The surface covered by the binder was largely helical, with aromatic and aliphatic side chains lying beside a group of charged ones. It belonged to a PadR family transcriptional regulator from Eubacteriales, and the binder was a nanobody of 117 residues.

Target sequence: MTYQVTAPLLDACVLGILEKEDYYGYTLTQKVQEVIDISESTLYPVLRRLQKEGELATYDSPVQGRNRRYYRITPAGKEKLKFYKKEWKSYKEGIDRLLSGKLNVEFSFSVNINNGKGAKGNE

Starting nanobody sequence: QLQLVESGGGLVQAGGSMRLSCAASGSISGYKMGWHRQAPGKQRELVAAIFGDGTYYDDSVKGRFTISRDNTKNTVYLQMNSLKVEDTAVYYCARYDFTLFARTDYWGQGTQVTVSS

This is the structural model for those sequences.
């Protein structure tokens, strides 16, 4: 089963995986591929962006006699993940209400057609 | 729309200290904020970031620089200690407006920091 995801949602998924455990590039790709059909060549730009933006750090560690570059979530990355989880929960709750037929409930999220609505982390 | 104005830059001797300020024209509460720098002939690079209680520091500044914020004043700070000549750069403040579906970054105009030996 293949899912299409936006770049920010893919960022969130990567951070979610790394919150649990550090991985190196190959094993991280395998973890993402359990749910999302994505190549290493597609994933590496995501990792590089998250690293440049301070959500990930890297270190080298030996695995079976070879140094591997591990990815680790940073404290700033953990806060970004926490923010993404809150946004996903709000989005999911709204969609679930529509799918369940609860038509009299107001939704607290907005669709950002202009890409100008900011991310607010506190609710 | 949102404007970010950096201040506090200037000339300082190596080993000295300096504090940069970034005043925002709107709220910074709930947003990721950051400081970047661009040295001559180099790419702009992230120096420090703060989001909630989480921080990030580039390895070249860990233990010397501290990012902080005052949400009531809509201001972000970068305290720079034990300055080195290689810290010479234009320093930019940023606010990162992101959602699961979109992203917009706001940048200041920059403030020059020059560290003399």
């Amino acid at each position: 089963m293949t899912y299409q995801v936006t770049a920010p949602l893919l960022d969130a998924c990567v951070l979610g995986i790394l919150e649990k455990e550090d991985y190196y590039g190959y094993t991280l790709t395998q973890k993402v591929q359990e749910v999302i059909d994505i190549s290493e060549s597609t994933l590496y730009p995501v990792l590089r962006r998250l690293q440049k933006e301070g959500e990930l750090a890297t270190y080298d560690s030996p695995v079976q006699g070879r140094n591997r570059r591990y990815y680790r979530i940073t404290p700033a990355g953990k806060e970004k993940l926490k923010f993404y989880k809150k946004e996903w929960k709000s989005y999911k709750e709204g969609i679930d209400r529509l799918l369940s037929g609860k038509l009299n409930v107001e939704f607290s999220f907005s669709v950002n057609i202009n890409n100008g609505k900011g991310a607010k982390g506190n609710e | 729309q949102l404007q970010l104005v950096e201040s506090g830059g200037g000339l300082v001797q190596a080993g000295g200290s300096m504090r940069l300020s970034c005043a925002a024209s709107g709220s910074i509460s709930g947003y990721k904020m950051g400081w970047h720098r661009q040295a001559p002939g180099k790419q702009r690079e992230l120096v420090a970031a703060i989001f909630g209680d989480g921080t990030y520091y580039d390895d070249s500044v860990k233990g010397r620089f501290t990012i902080s914020r005052d949400n009531t004043k809509n201001t972000v700070y970068l305290q720079m200690n034990s300055l080195k000549v290689e810290d010479t750069a234009v320093y930019y403040c940023a606010r990162y407006d992101f959602t699961l579906f979109a992203r917009t970054d706001y940048w200041g105009q920059g403030t020059q920091v020059t560290v003399s030996s």

All structures and binding outcomes were computational estimates, and none was measured. Each variant was made from, and compared with, the best design so far, termed the template.

The first variant, Y31W/K32N, altered CDR1. Y31 had rested against target G118 and A119, while K32, although near target K80, had formed a salt bridge with E55 and a hydrogen bond to the E53 backbone. With these substitutions, binding was likely to be far poorer, and the template was kept. No reliable binding mode emerged. Loss of the lysine's charge was a plausible cause, but could not be separated from the added bulk at position 31.

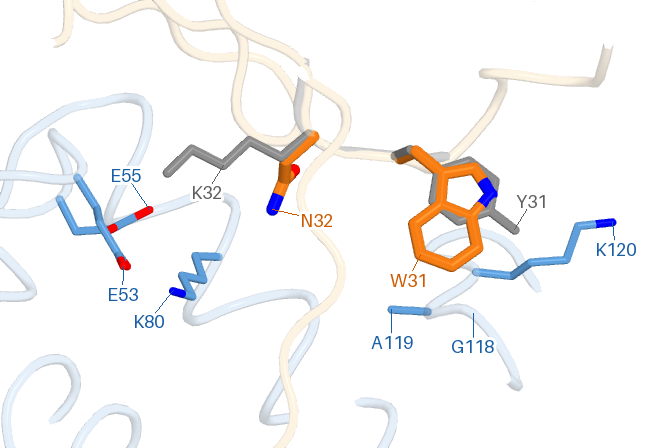
Y31W/K32N on the template's pose near target E53, E55, G118 and A119, with old side chains in gray, new ones in orange and target residues in blue. The close-ups each come from a single predicted structure, whose polar contacts are dashed; the description keeps to bonds found in a majority of the models.

R103Y replaced a CDR3 arginine that paired with target E53 and lay close to K80. Predicted affinity decreased, and the arginine was retained. The tyrosine packed against target P8 and hydrogen-bonded to D11, but the nanobody shifted and its L100 lost contact with target L9. The new interactions apparently did not repay the lost salt bridge and packing.

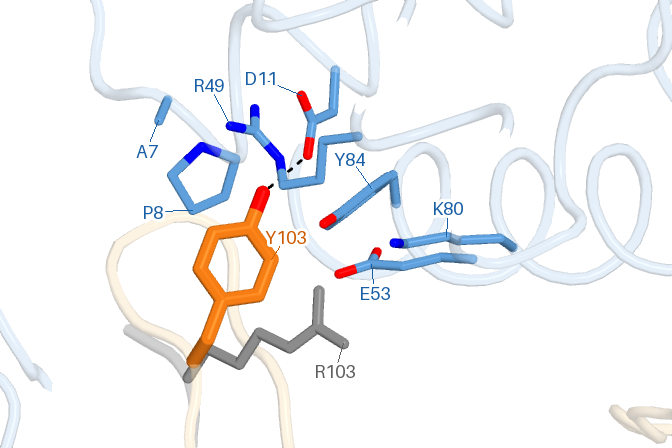
R103Y with target P8, D11, E53 and K80.

F51L changed a CDR2 phenylalanine that lay against target E79, K80 and F83. The variant showed much poorer predicted binding and was discarded. It could not be placed on the target with confidence, suggesting that leucine was no substitute for a broad, flat ring across these helical side chains.

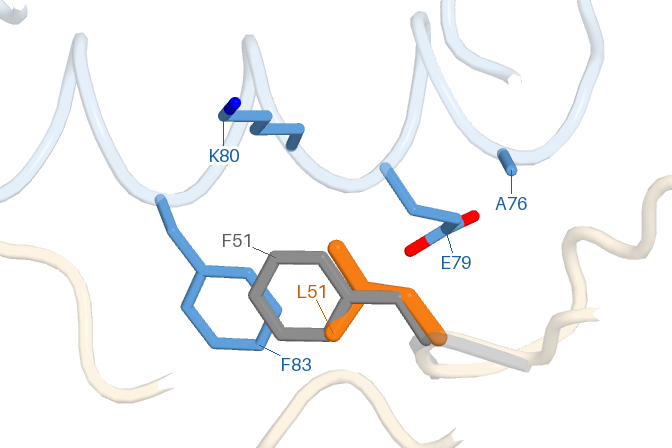
F51L with target E79, K80 and F83.

D97T/A102L involved two CDR3 residues that only grazed the target, at A119 and P8 respectively. Following these substitutions, the nanobody was expected to bind far less tightly, and neither was kept. No dependable pose was found. Such slight original contacts did not explain the loss, although a change in loop shape was possible.

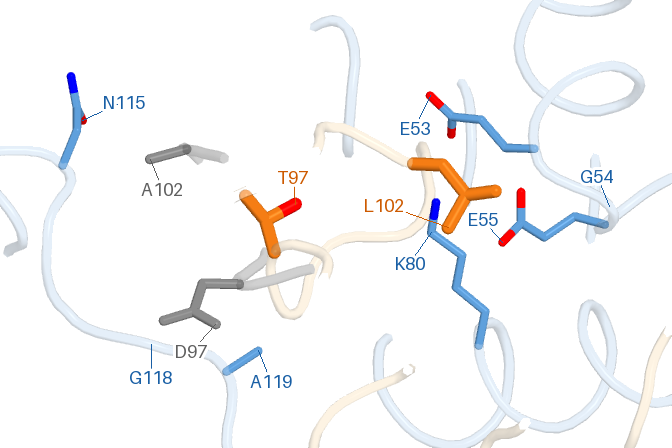
D97T/A102L on the template's pose, with target E53, K80 and A119.

D53H/D97I removed two aspartates, one in CDR2 at the edge of target E79 and one in CDR3 brushing target A119. With both replaced, binding was likely to be much poorer, so the template stood. The modelled complex was uncertain, and neither substitution could be blamed individually, although D97 had now been replaced in two unfavorable variants.

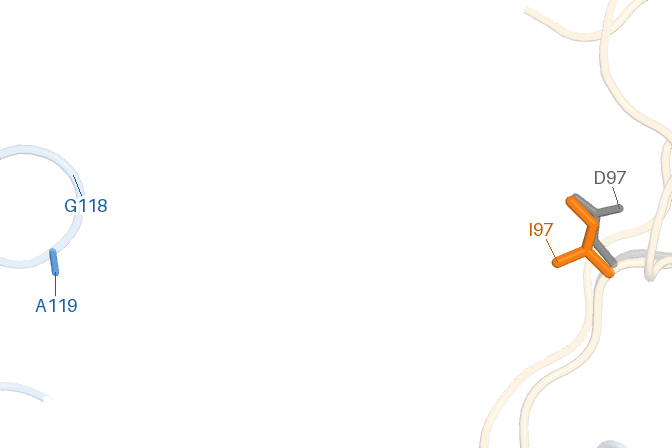
D97I with target G118 and A119.

G52N added a side chain to a CDR2 position that scarcely reached target E79. Predicted affinity increased, and the variant became the template. The asparagine packed against E79 and hydrogen-bonded to it, probably because its short, neutral amide could offer a donor to the carboxylate without crowding the helix.

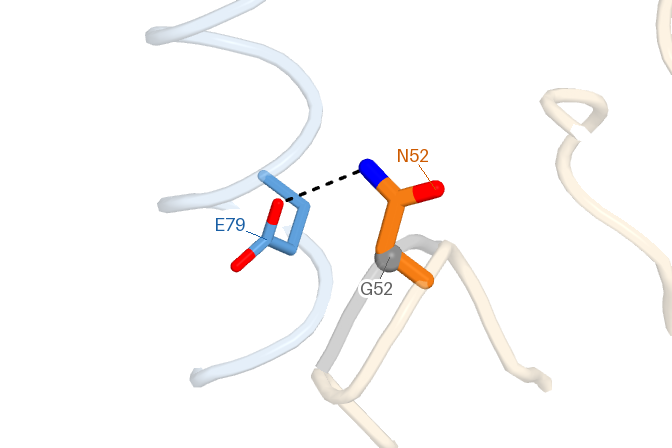
G52N with target E79.

F51L/A102V again removed the ring lying on target E79, K80 and F83, and enlarged a CDR3 alanine that now had no persistent target contact. This variant showed far poorer computed binding than the N52 template and was set aside. It lacked a credible pose, as F51L alone had, so the missing ring seemed a sufficient explanation.

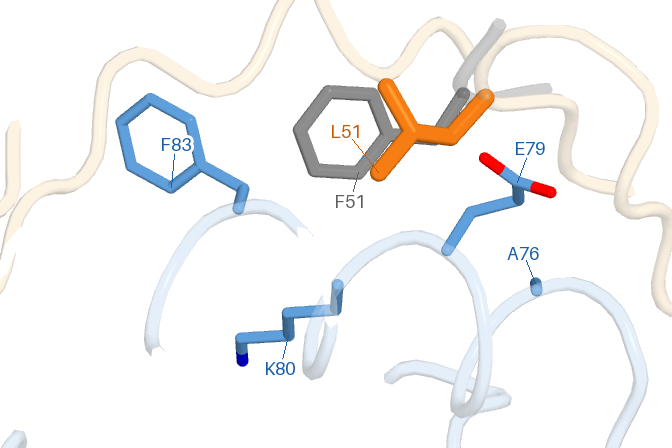
F51L, from F51L/A102V, with target E79, K80 and F83.

F51L/A102G combined the same replacement over target E79, K80 and F83 with removal of the non-contacting alanine's methyl group. After these changes, the nanobody was predicted to bind much less tightly, and the template was unchanged. Its placement was again unresolved. Neither a larger nor a smaller residue at position 102 had compensated for leucine at 51.

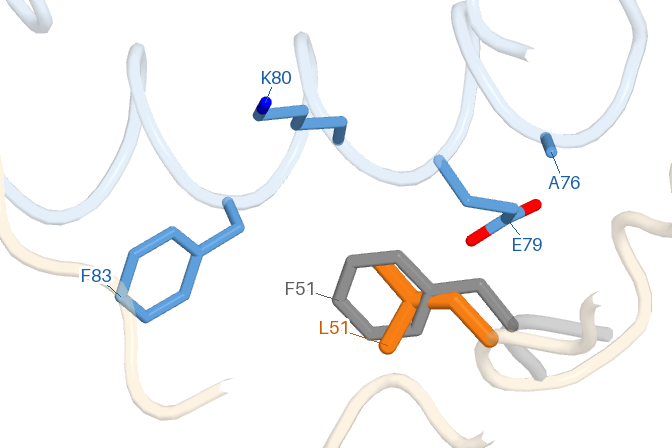
F51L, from F51L/A102G, with target E79, K80 and F83.

F51Q put a polar amide where the phenylalanine had met target E79, K80 and F83. With glutamine there, binding was likely to be far poorer, and F51 stayed. No convincing complex was obtained. Since neither an aliphatic nor a polar replacement had served, the site appeared to favor the shape and surface of an aromatic ring.

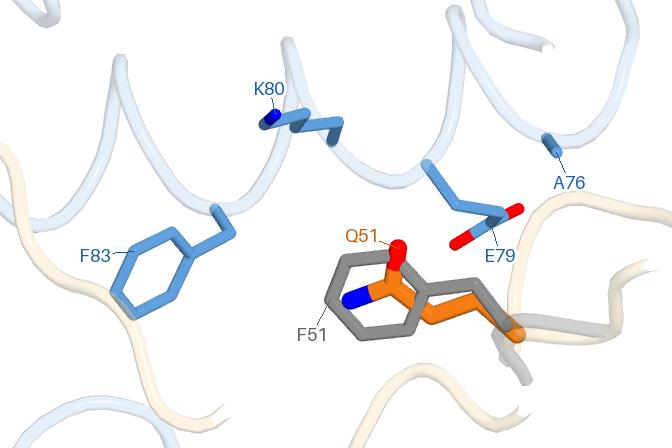
F51Q on the template's pose, with target E79, K80 and F83.

G30V altered a CDR1 glycine with no lasting target contact. Predicted affinity fell, and the substitution was dropped. Valine made no stable contact either, so the interface offered no explanation; a branched side chain may have restricted the loop's backbone.

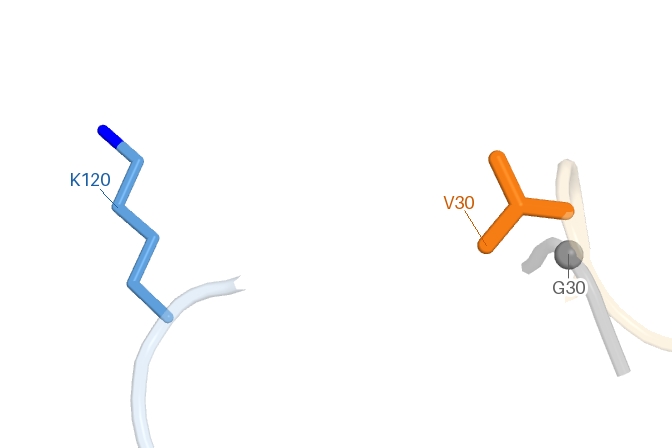
G30V with target K120.

Y56T shortened a CDR2 tyrosine that rested on G54 in a target loop. The variant showed much poorer modelled binding and was not pursued. It had no well-defined pose, perhaps because threonine was too short to cover the backbone that a glycine leaves exposed.

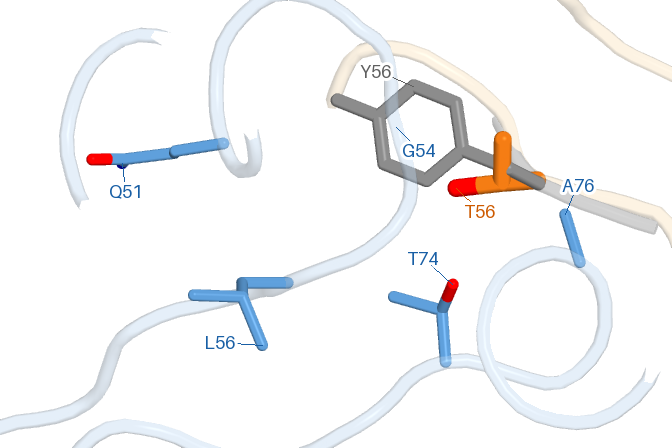
Y56T with target G54, T74 and A76.

Y96R/T99S changed two CDR3 residues. Y96 had no consistent target contact, and T99 only skimmed target P8, F83, Y84 and E87. Following these substitutions, the nanobody was expected to bind more tightly, and both joined N52 in the template. R96 formed a salt bridge with target E53, while S99 packed against F83 and hydrogen-bonded to E87.

The pose also shifted. Binder K32 gained a salt bridge to target E53 and was no longer close to the like charge of K80. Binder F98 exchanged its packing against target K80 and F83 for packing against E53 and a backbone hydrogen bond with K80. Better charge pairing and a closer fit at position 99 may both have contributed, but this variant did not separate them.

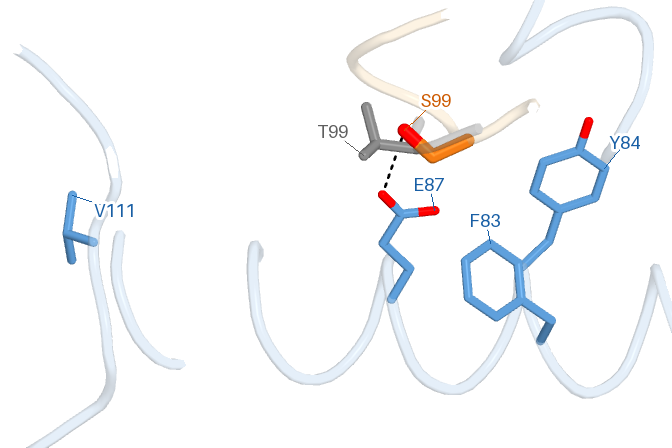
T99S with target F83, Y84 and E87.

T55Y enlarged a CDR2 threonine whose backbone hydrogen-bonded to that of target A76. With tyrosine in its place, binding was likely to be much poorer, and T55 was retained. No trustworthy pose resulted. Although tyrosine has the same backbone groups, its bulk may have prevented the close approach that the bond required.

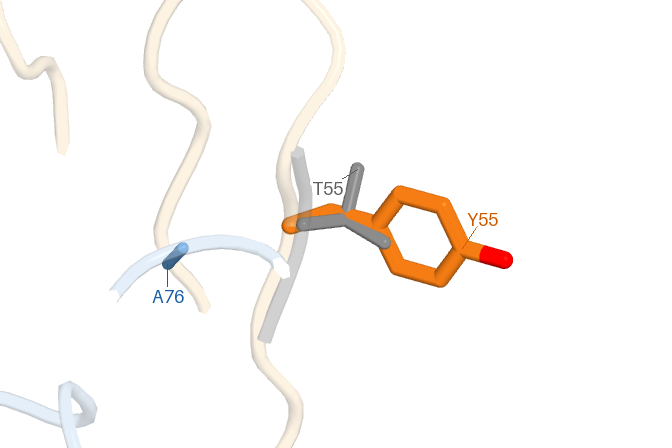
T55Y with target A76.

Y56H replaced the tyrosine that by now lay against both G54 and T74 of the target. Predicted affinity decreased sharply, leaving the template as it was. The variant could not be positioned reliably. Taken with Y56T, this suggested that the site needed a large packing surface, which the smaller, more polar imidazole did not supply.

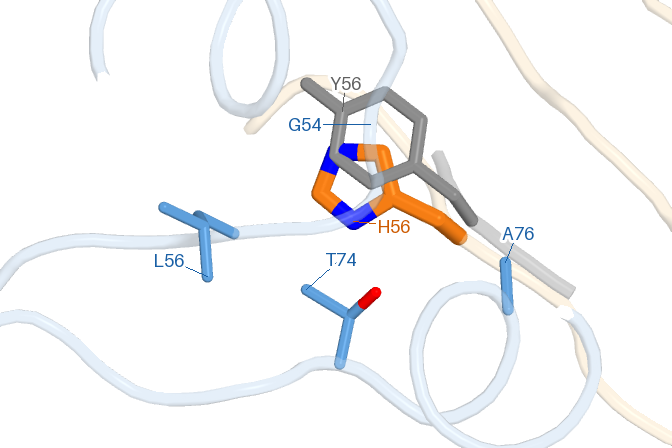
Y56H with target G54, T74 and A76.

F98W expanded the ring of a CDR3 residue that contacted target E53 and made a backbone hydrogen bond with K80. The variant showed better predicted binding and became the template. Tryptophan preserved both interactions and also reached target R49. The gain probably came from the larger indole, which is well suited to lying against a long arginine side chain.

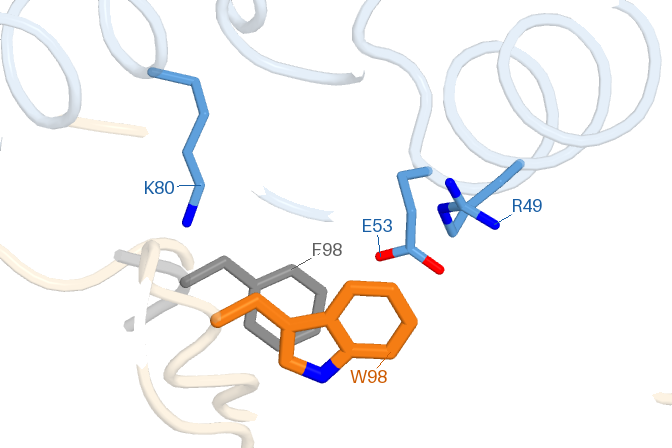
F98W with target R49, E53 and K80.

G54L altered the binder's own G54, in CDR2, which lightly touched target P75, A76 and E79. After this substitution, the nanobody was expected to bind far less tightly, and glycine was kept. No binding mode could be assigned with confidence. Leucine may have lacked room beside the helix, or disturbed a turn that depended on glycine.

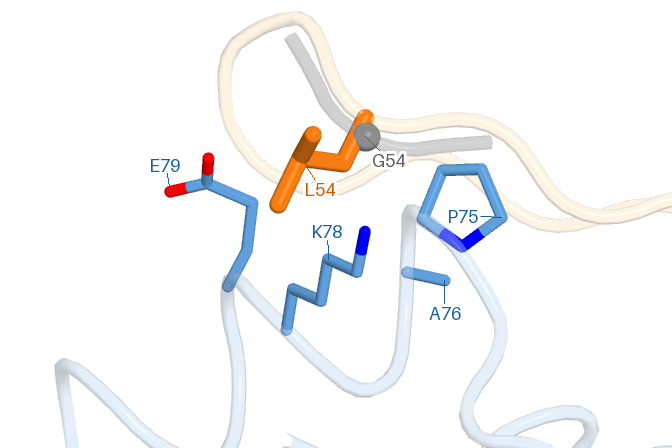
G54L on the template's pose, with target P75, A76 and E79.

S99T restored the original threonine where serine had packed against target F83 and hydrogen-bonded to E87. With this reversal, binding was likely to be far poorer, so S99 remained. Threonine lost both interactions and only brushed target P8 and Y84. In the shifted pose, binder W98 lost its packing against target R49 and E53 and its hydrogen bond with K80. New contacts from binder W98, L100 and R103 to target K80, Y91 and E53, respectively, evidently did not compensate. This variant isolated the value of serine in this template, and suggested that an extra methyl group hindered the seating of the loop.

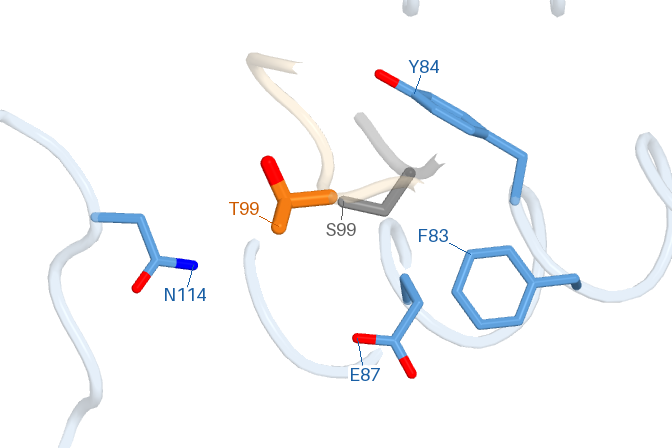
S99T with target F83, Y84 and E87.

The best design overall was G52N/Y96R/F98W/T99S. It was predicted to bind far better than the starting nanobody, and its interface was modelled with confidence.

Final nanobody sequence: QLQLVESGGGLVQAGGSMRLSCAASGSISGYKMGWHRQAPGKQRELVAAIFNDGTYYDDSVKGRFTISRDNTKNTVYLQMNSLKVEDTAVYYCARRDWSLFARTDYWGQGTQVTVSS

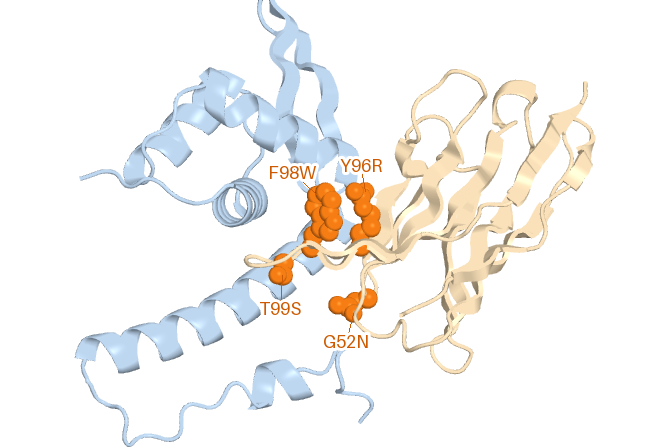
The final complex, with the target in pale blue, the binder in pale orange and the side chains of G52N/Y96R/F98W/T99S as orange spheres.

Overall, the predictions favored a binder that met the target's acidic residues with positive charges and hydrogen-bond donors. Binder K32 paired with target E53 and E55, R96 with E53, and R103, in the final pose, with D11. Small polar side chains suited binder positions 52 and 99, with asparagine facing target E79 and serine facing E87. Large aromatic residues were preferred at binder positions 51, 56 and 98: phenylalanine over target E79, K80 and F83, tyrosine over G54 and T74, and tryptophan against R49 and E53. Binder L100 and F101, which were never varied, supplied hydrophobic cover for target L9, Y84, W88 and Y91.

The predictions disfavored smaller residues at binder positions 51 and 56, added bulk at 30, 54, 55 and 99, and tyrosine at 103. Replacing K32, D53, D97 or A102 was also unfavorable, though tested only in pairs. Sparse contact was therefore a poor guide to where a substitution would be tolerated, and the predicted gains came from variants that engaged a nearby charged residue of the target while preserving the aromatic contacts of CDR2.